Designing an antibody Fv against a bacterial DUF1893 protein

The starting design is an antibody Fv that meets a bacterial DUF1893 domain-containing protein with both VH and VL. Residues are numbered sequentially along each chain.

Target: MQNNNEGLFGLFLKSEDTLWISSENDVIFQSRKKGIEPLIDYINQHSPCINEVIVCDRVVGNAAALLLKVACCKMLYASIGSEIAVETLNRLGIPCRFLKMVPYIINRKGDGMCPFEKASIGKSPDEFLEYQTKSNSLNSFTPG

Starting design: VH: EVQLVESGGGLVQPGGSLRLSCAASGFTLSNSAMSWVRQAPGKGLEWVATISYDDDFTYYLDSVKGRFTISRDSSKNTLYLQMNSLRAEDTAVYYCAPPGPTPRSYWGQGTLVTVSS VL: DIQMTQSPSSLSASVGDRVTITCKASQNIEKVFAWYQQKPGKAPKTLIYLADRLQTGVPSRFSGSGSGTDFTLTISSLQPEDFATYFCLQADSVPLTFGQGTKVEIK

Folding the sequences together gives this model.
Amino acid sequence: MQNNNEGLFGLFLKSEDTLWISSENDVIFQSRKKGIEPLIDYINQHSPCINEVIVCDRVVGNAAALLLKVACCKMLYASIGSEIAVETLNRLGIPCRFLKMVPYIINRKGDGMCPFEKASIGKSPDEFLEYQTKSNSLNSFTPG
Amino acid sequence: EVQLVESGGGLVQPGGSLRLSCAASGFTLSNSAMSWVRQAPGKGLEWVATISYDDDFTYYLDSVKGRFTISRDSSKNTLYLQMNSLRAEDTAVYYCAPPGPTPRSYWGQGTLVTVSS
Amino acid sequence: DIQMTQSPSSLSASVGDRVTITCKASQNIEKVFAWYQQKPGKAPKTLIYLADRLQTGVPSRFSGSGSGTDFTLTISSLQPEDFATYFCLQADSVPLTFGQGTKVEIK
């Protein structure tokens, strides 16, 4: 049993941070940014990834699952995961543990699927990263 | 081993009320968004209402807004549909199901609501 | 609201036939789409989720394809138990909307 990694997740849950990334038992990246922005920031700072990392996150949908592959994630701990994301993480060979599973991540209004969840379906990790980069360049919107 | 069992249907006069229940076993309702879907005799499927997995949001078909209320009781693992001011066009079999095209989509067997004089 | 237009409304086919049913969405729903089968007096059963993924326990003769607005359900070799009504669903946004159904009948 990976007691150090589960202890790390326990500390993460007590923090106000939204993302921790750990390498060799050290937290090497932390953020309070929302959505997928922390993962994008990490990927931009560490591309291409050299070492595999442990990731602690709050909410992981399919978009985050794809980005975790780009980040060289070897193990994910998160508060909430979507069933769509689990299917993707399994396909990508990324072990994961969630406190709660939901069918999919809902949008802010609650009337449909989260835009990132929807836009990421059927894309590879590289395809989604390219989509996200293009979307940020063309639109200043905060996705909903 | 997952089961959804609807109940509470029956014959009611126009303007009357019914409360439908959907008892879940083999999974926890509070972790899923849930919907009611109805089917009039010989007709297609029609979405009626959805409640989010955190109970923050409810949504209704326009023709039932103000008359129907979706809710759940997590302690009883049960979904409800309170139907008031019933009309003949509400006559249908009512199903509960998780919404959306997700890997685990379970449907109950339905409960018949007949609105007739 | 997103309209789902299903074609055909009905068809007659023989055991062993290849059957194709289509569904068109009035706006881009990406892959937030499903196919259901319903037999008389029974609840619907999920066949295909996320447009092209086969639900566990569904025979491999069923397949789905499409993204965006145009979606197809294919039964490669129709079996006696496949005579049923088939519905598509968009779940991209509320109101969730179904196609009107396609009844597949024995010829």

VH lies along the target's strand and loop from V102 to D111, and VH R104 forms a salt bridge with target E83. VL covers target helix residues I84, E87 and K118 and nearby loop residues. All structures and outcomes here come from computation, not experiment. Each candidate is built on and compared with the best design so far, called the template.

Q: What does VH Y53->V do?

A: It underperforms in silico. The tyrosine rests against target V102 and I106, whereas the candidate cannot be placed reliably. Valine is probably too short to cover that hydrophobic patch.

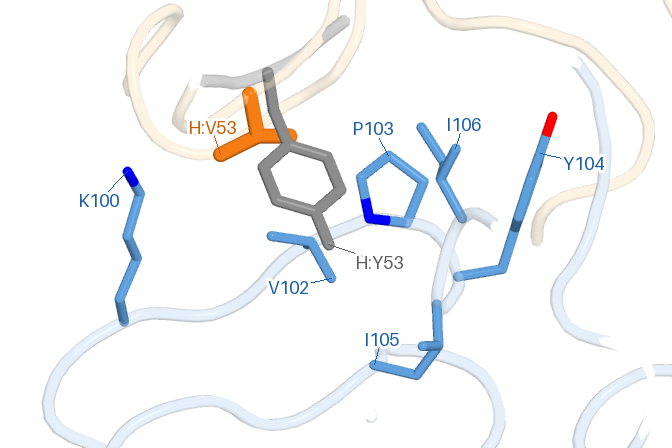
VH Y53->V near target V102 and I106, with the old side chain gray, the new one orange and target residues blue. Here and below, any dashes link polar atoms that lie close in one sampled model; the text goes by what most predictions agree on, which may be fewer bonds.

Q: How does VL D92->E + S93->N fare?

A: The pair is predicted to diminish binding. VL D92 forms a salt bridge with target K118, while VL S93 only grazes target D111. Glutamate keeps the charge, but with no dependable model the cause stays unclear.

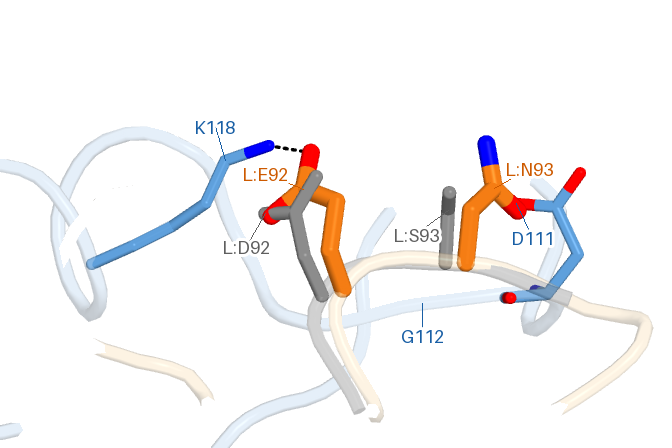
VL D92->E + S93->N with target D111, G112 and K118.

Q: What about VH F57->M + VL E30->T?

A: Predicted binding falls sharply. The phenylalanine lies against target K109 and G110, and the glutamate against target K118. No trustworthy pose emerges, and losing either the flat ring or the long acidic side chain could matter.

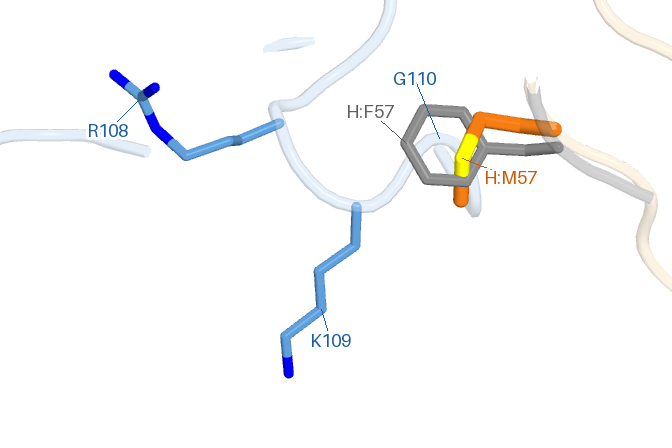
VH F57->M, laid onto the template's pose, with target R108, K109 and G110.

Q: What comes of VL L50->V + R53->N?

A: This candidate underperforms badly in silico, and its placement is uncertain. VL L50 touches target I84, and VL R53 pairs with target E87, though close to the like-charged target R91. Shortening both plausibly loosens the hold on this helix.

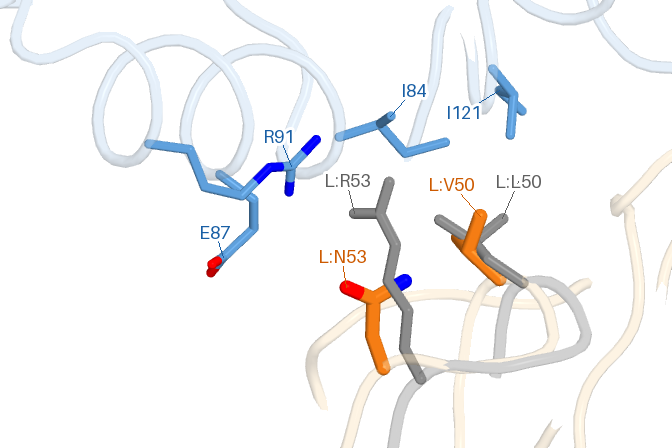
VL L50->V + R53->N with target I84, E87, R91 and I121.

Q: And VH Y53->I + Y59->E?

A: Together they are predicted to diminish binding greatly, leaving no reliable pose. Besides the ring on target V102 and I106, they remove VH Y59's hydrogen bonds to the backbone of target K109 and D111. A glutamate beside that aspartate may also be repelled.

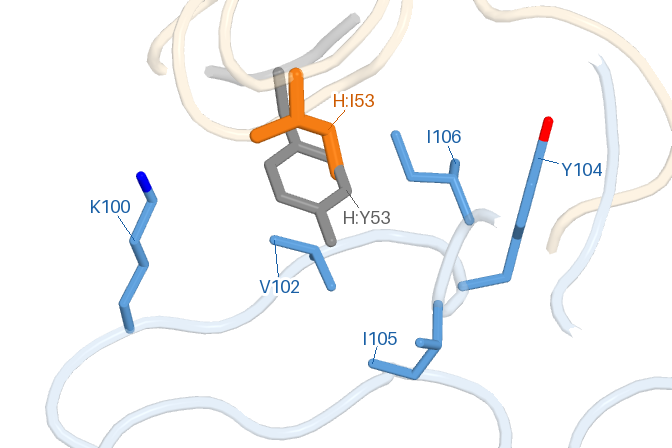
VH Y53->I with target V102, Y104 and I106.

Q: How does VH F57->N + VL E30->L compare?

A: It falls far below the template in silico. The original contacts with target K109, G110 and K118 give way to an unresolved interface. Both candidates mutating this pair lose the VH ring, but neither separates the two positions.

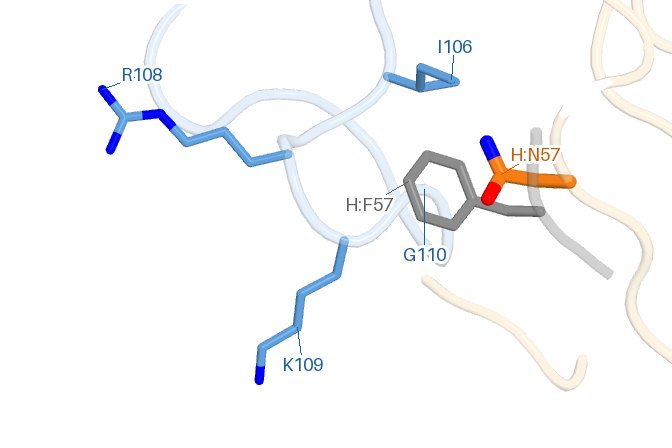
VH F57->N with target I106, R108, K109 and G110.

Q: What happens with VL V32->T + R53->Y?

A: Expected binding drops steeply, and the Fv finds no convincing placement. Threonine puts a hydroxyl where valine touches target M113 and K118, and tyrosine cannot replace the salt bridge to target E87. Either could be costly.

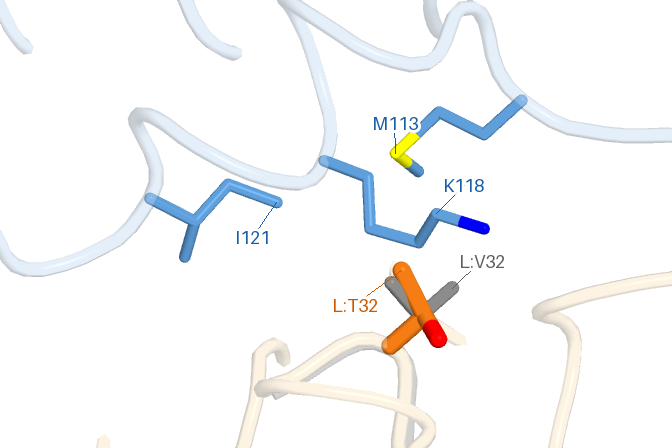
VL V32->T with target M113, K118 and I121.

Q: What does VL V94->R do?

A: It underperforms heavily in silico. The valine nestles against target D111, and their backbones share a hydrogen bond. Arginine might seem a natural partner for aspartate, but its bulk may disrupt that close approach; the model is too uncertain to tell.

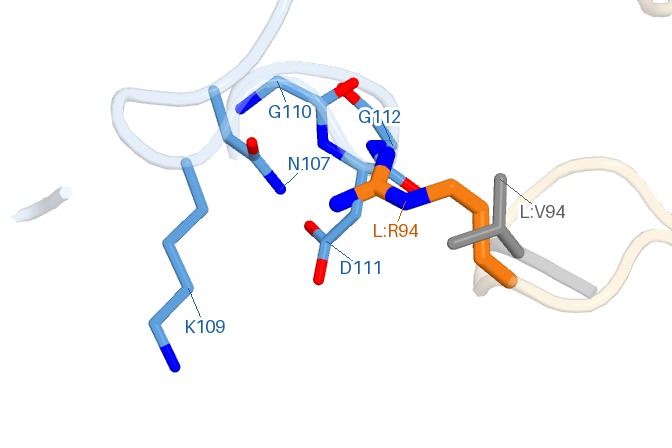
VL V94->R, laid onto the template's pose, with target K109, G110 and D111.

Q: How does VH S30->P + VL K31->L fare?

A: A large loss of binding is predicted, with no credible pose. The serine has no lasting target contact, while the lysine lies against target I121 and G122. Proline could distort its loop, or leucine could fit poorly where the flexible lysine sits.

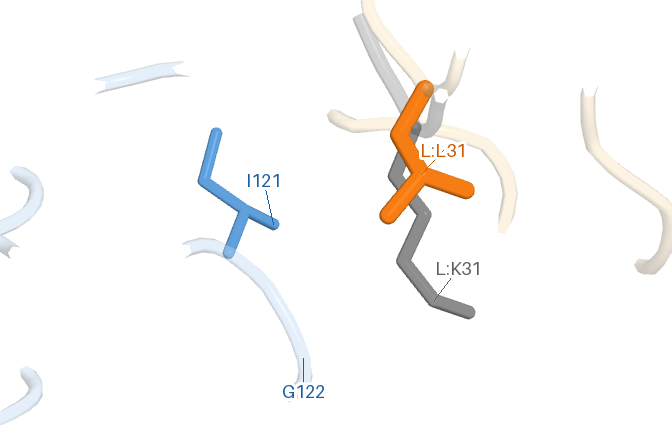
VL K31->L with target I121 and G122.

Q: What about VL V32->T + R53->D?

A: This pair underperforms by a wide margin in silico and yields no reliable complex. Aspartate might suit target R91, but it would face target E87 with a like charge. The polar threonine near target M113 is also present, so the blame cannot be divided.

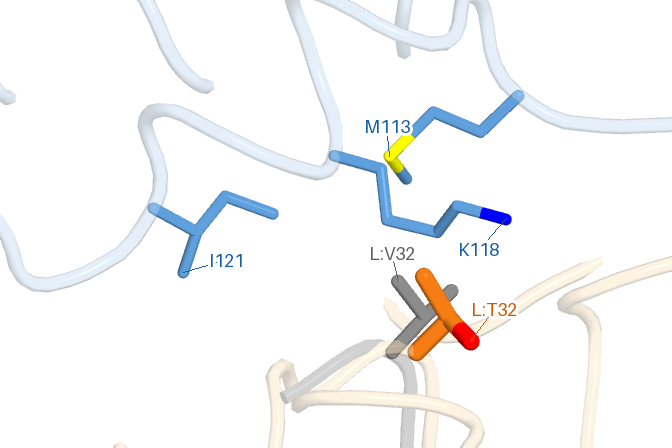
VL V32->T with target M113, K118 and I121.

Q: What comes of VH T28->S + VL E30->Y?

A: It outperforms in silico and becomes the template. VH position 28 has no steady target contact before or after. The tyrosine keeps the glutamate's contact with target K118 and adds A119. Its broad ring is the likelier contributor, though it is not tested alone.

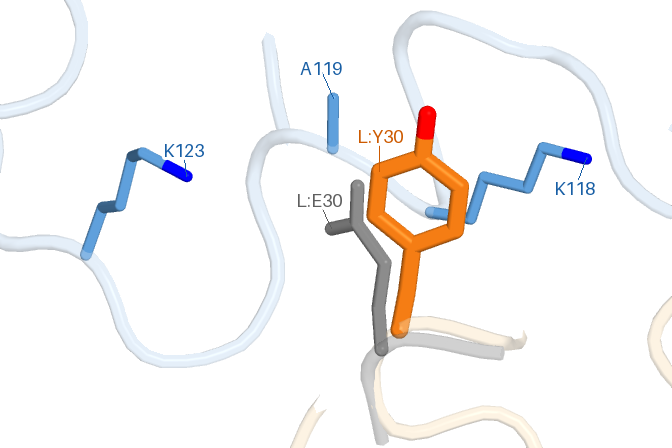
VL E30->Y with target K118, A119 and K123.

Q: And VH N31->T + VL D92->L?

A: These mutations are predicted to diminish binding severely. In the template, the asparagine touches target K100 and the aspartate pairs with target K118. The new contacts cannot be determined, but leucine cannot form that salt bridge, a plausible cost.

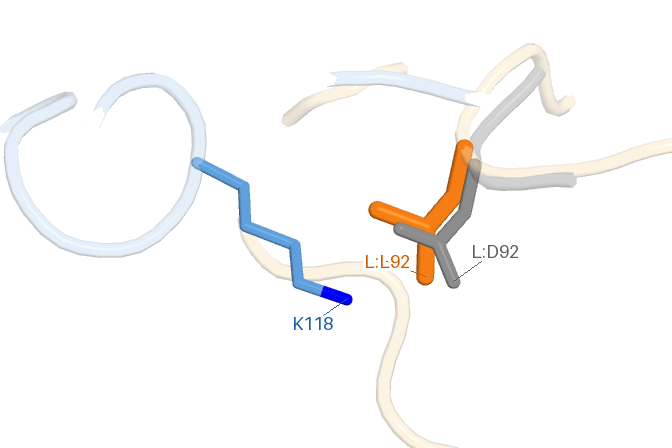
VL D92->L with target K118.

Q: How does VH N31->E + A33->L compare?

A: The pair is predicted to boost binding and is carried forward. Glutamate stays against target K100, a compatible charge, although no salt bridge appears. Leucine packs against target Y104, which alanine only brushes. Elsewhere, VH Y53 gains a hydrogen bond to the target I106 backbone, VH F57 reaches I106, and VL D92 makes a backbone hydrogen bond with target M113, while VL V32 leaves target K118. The pair seems to seat VH more snugly.

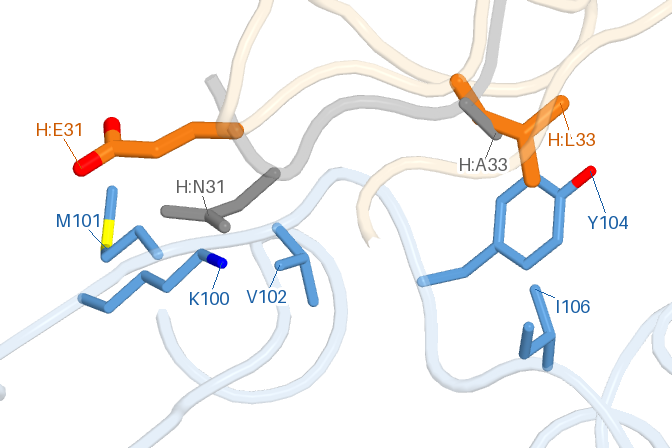
VH N31->E + A33->L with target K100, V102, Y104 and I106.

Q: What does VH F57->D do?

A: It underperforms in silico. Phenylalanine covers target I106, K109 and G110, while aspartate holds no steady contact, despite the nearby lysine. Together with the methionine and asparagine candidates, this suggests that the site favors a broad ring.

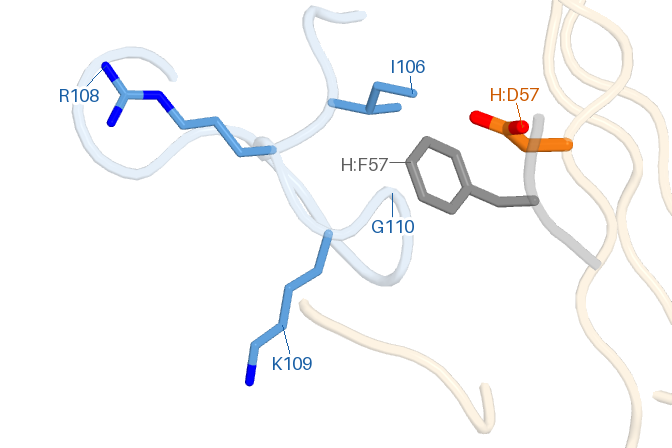
VH F57->D with target I106, R108, K109 and G110.

Q: What happens with VH S32->V + P101->V?

A: Predicted binding declines. VH V32 presses on target P103, which serine scarcely reaches, but VH V101 loses the proline's contact with target Y104. VL V32 regains target K118 and VL L50 reaches target I121. However, VH Y53 loses target V102 and its hydrogen bond to I106, and VH F57 loses I106. The VH losses apparently outweigh the gains.

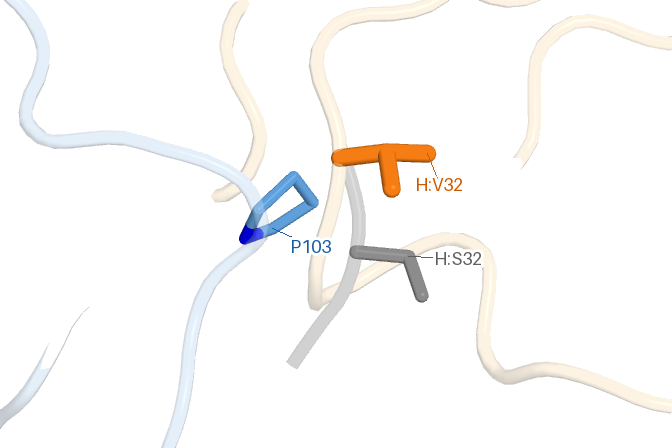
VH S32->V with target P103.

Q: How does VH L33->I fare?

A: It outperforms in silico and becomes the template. Isoleucine keeps target Y104 and adds P103, probably because branching nearer the backbone suits this surface. VL L50 also gains target I121, while VL D92 loses its backbone hydrogen bond with target M113.

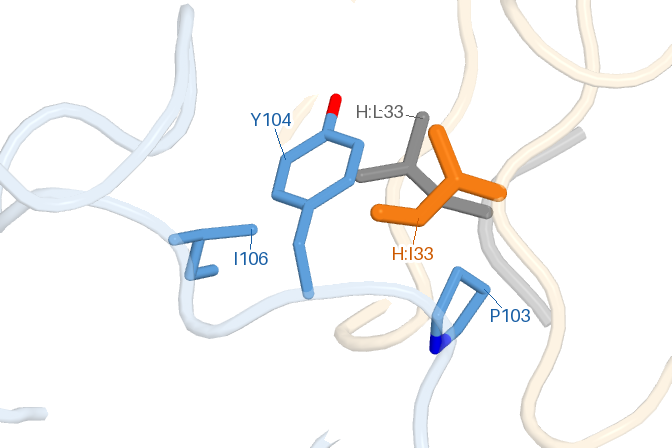
VH L33->I with target P103, Y104 and I106.

Q: What about VH S32->Y + VL D92->E?

A: The pair is predicted to diminish binding. Tyrosine replaces a glancing touch on target P103 with a hydrogen bond to target E83. Glutamate keeps the salt bridge to target K118 and adds a backbone hydrogen bond with target M113. These contacts do not explain the decline.

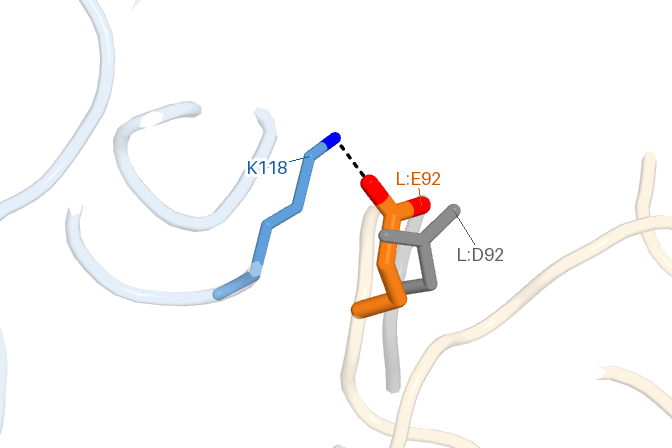
VL D92->E with target K118.

The best design carries VH T28->S + N31->E + A33->I and VL E30->Y. It far outperforms the start in silico, with a confidently modelled interface.

Final design: VH: EVQLVESGGGLVQPGGSLRLSCAASGFSLSESIMSWVRQAPGKGLEWVATISYDDDFTYYLDSVKGRFTISRDSSKNTLYLQMNSLRAEDTAVYYCAPPGPTPRSYWGQGTLVTVSS VL: DIQMTQSPSSLSASVGDRVTITCKASQNIYKVFAWYQQKPGKAPKTLIYLADRLQTGVPSRFSGSGSGTDFTLTISSLQPEDFATYFCLQADSVPLTFGQGTKVEIK

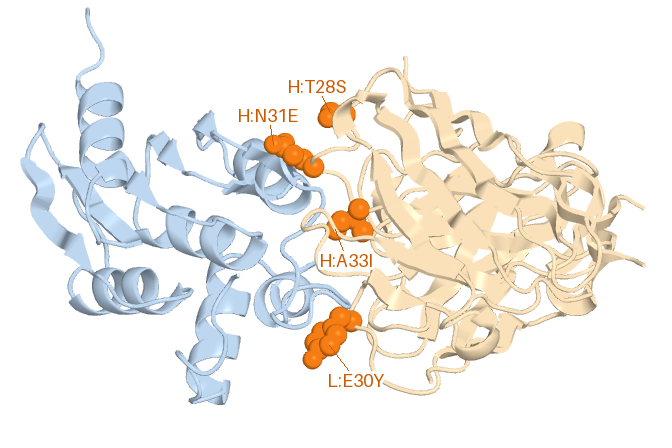
The final complex, with the target pale blue, the binder pale orange and side chains that differ from the start as orange spheres.

On VH, the predictions favor hydrophobic and aromatic cover for the target's strand and loop: I33 on target P103 and Y104, Y53 on V102 and I106, F57 on I106, K109 and G110, and Y59 bonded to the K109 backbone. VH E31 is accommodated beside target K100.

On VL, they favor an aromatic Y30 over target K118 and A119, and compact nonpolar V32, L50 and V94 against target M113, I84 and D111, respectively. VL K31 rests on target I121 and G122. Polar partners complete the interface, with VL Y49 and R53 at target E87 and VL D92 at target K118.

The predictions disfavor stripping the rings from VH 53 or 57 and putting arginine at VL 94. Candidates that replace VL R53, VL D92 or VH S32 also fare worse, though always alongside another mutation. Above all, a nearby opposite charge or an extra hydrogen bond does not ensure better predicted binding.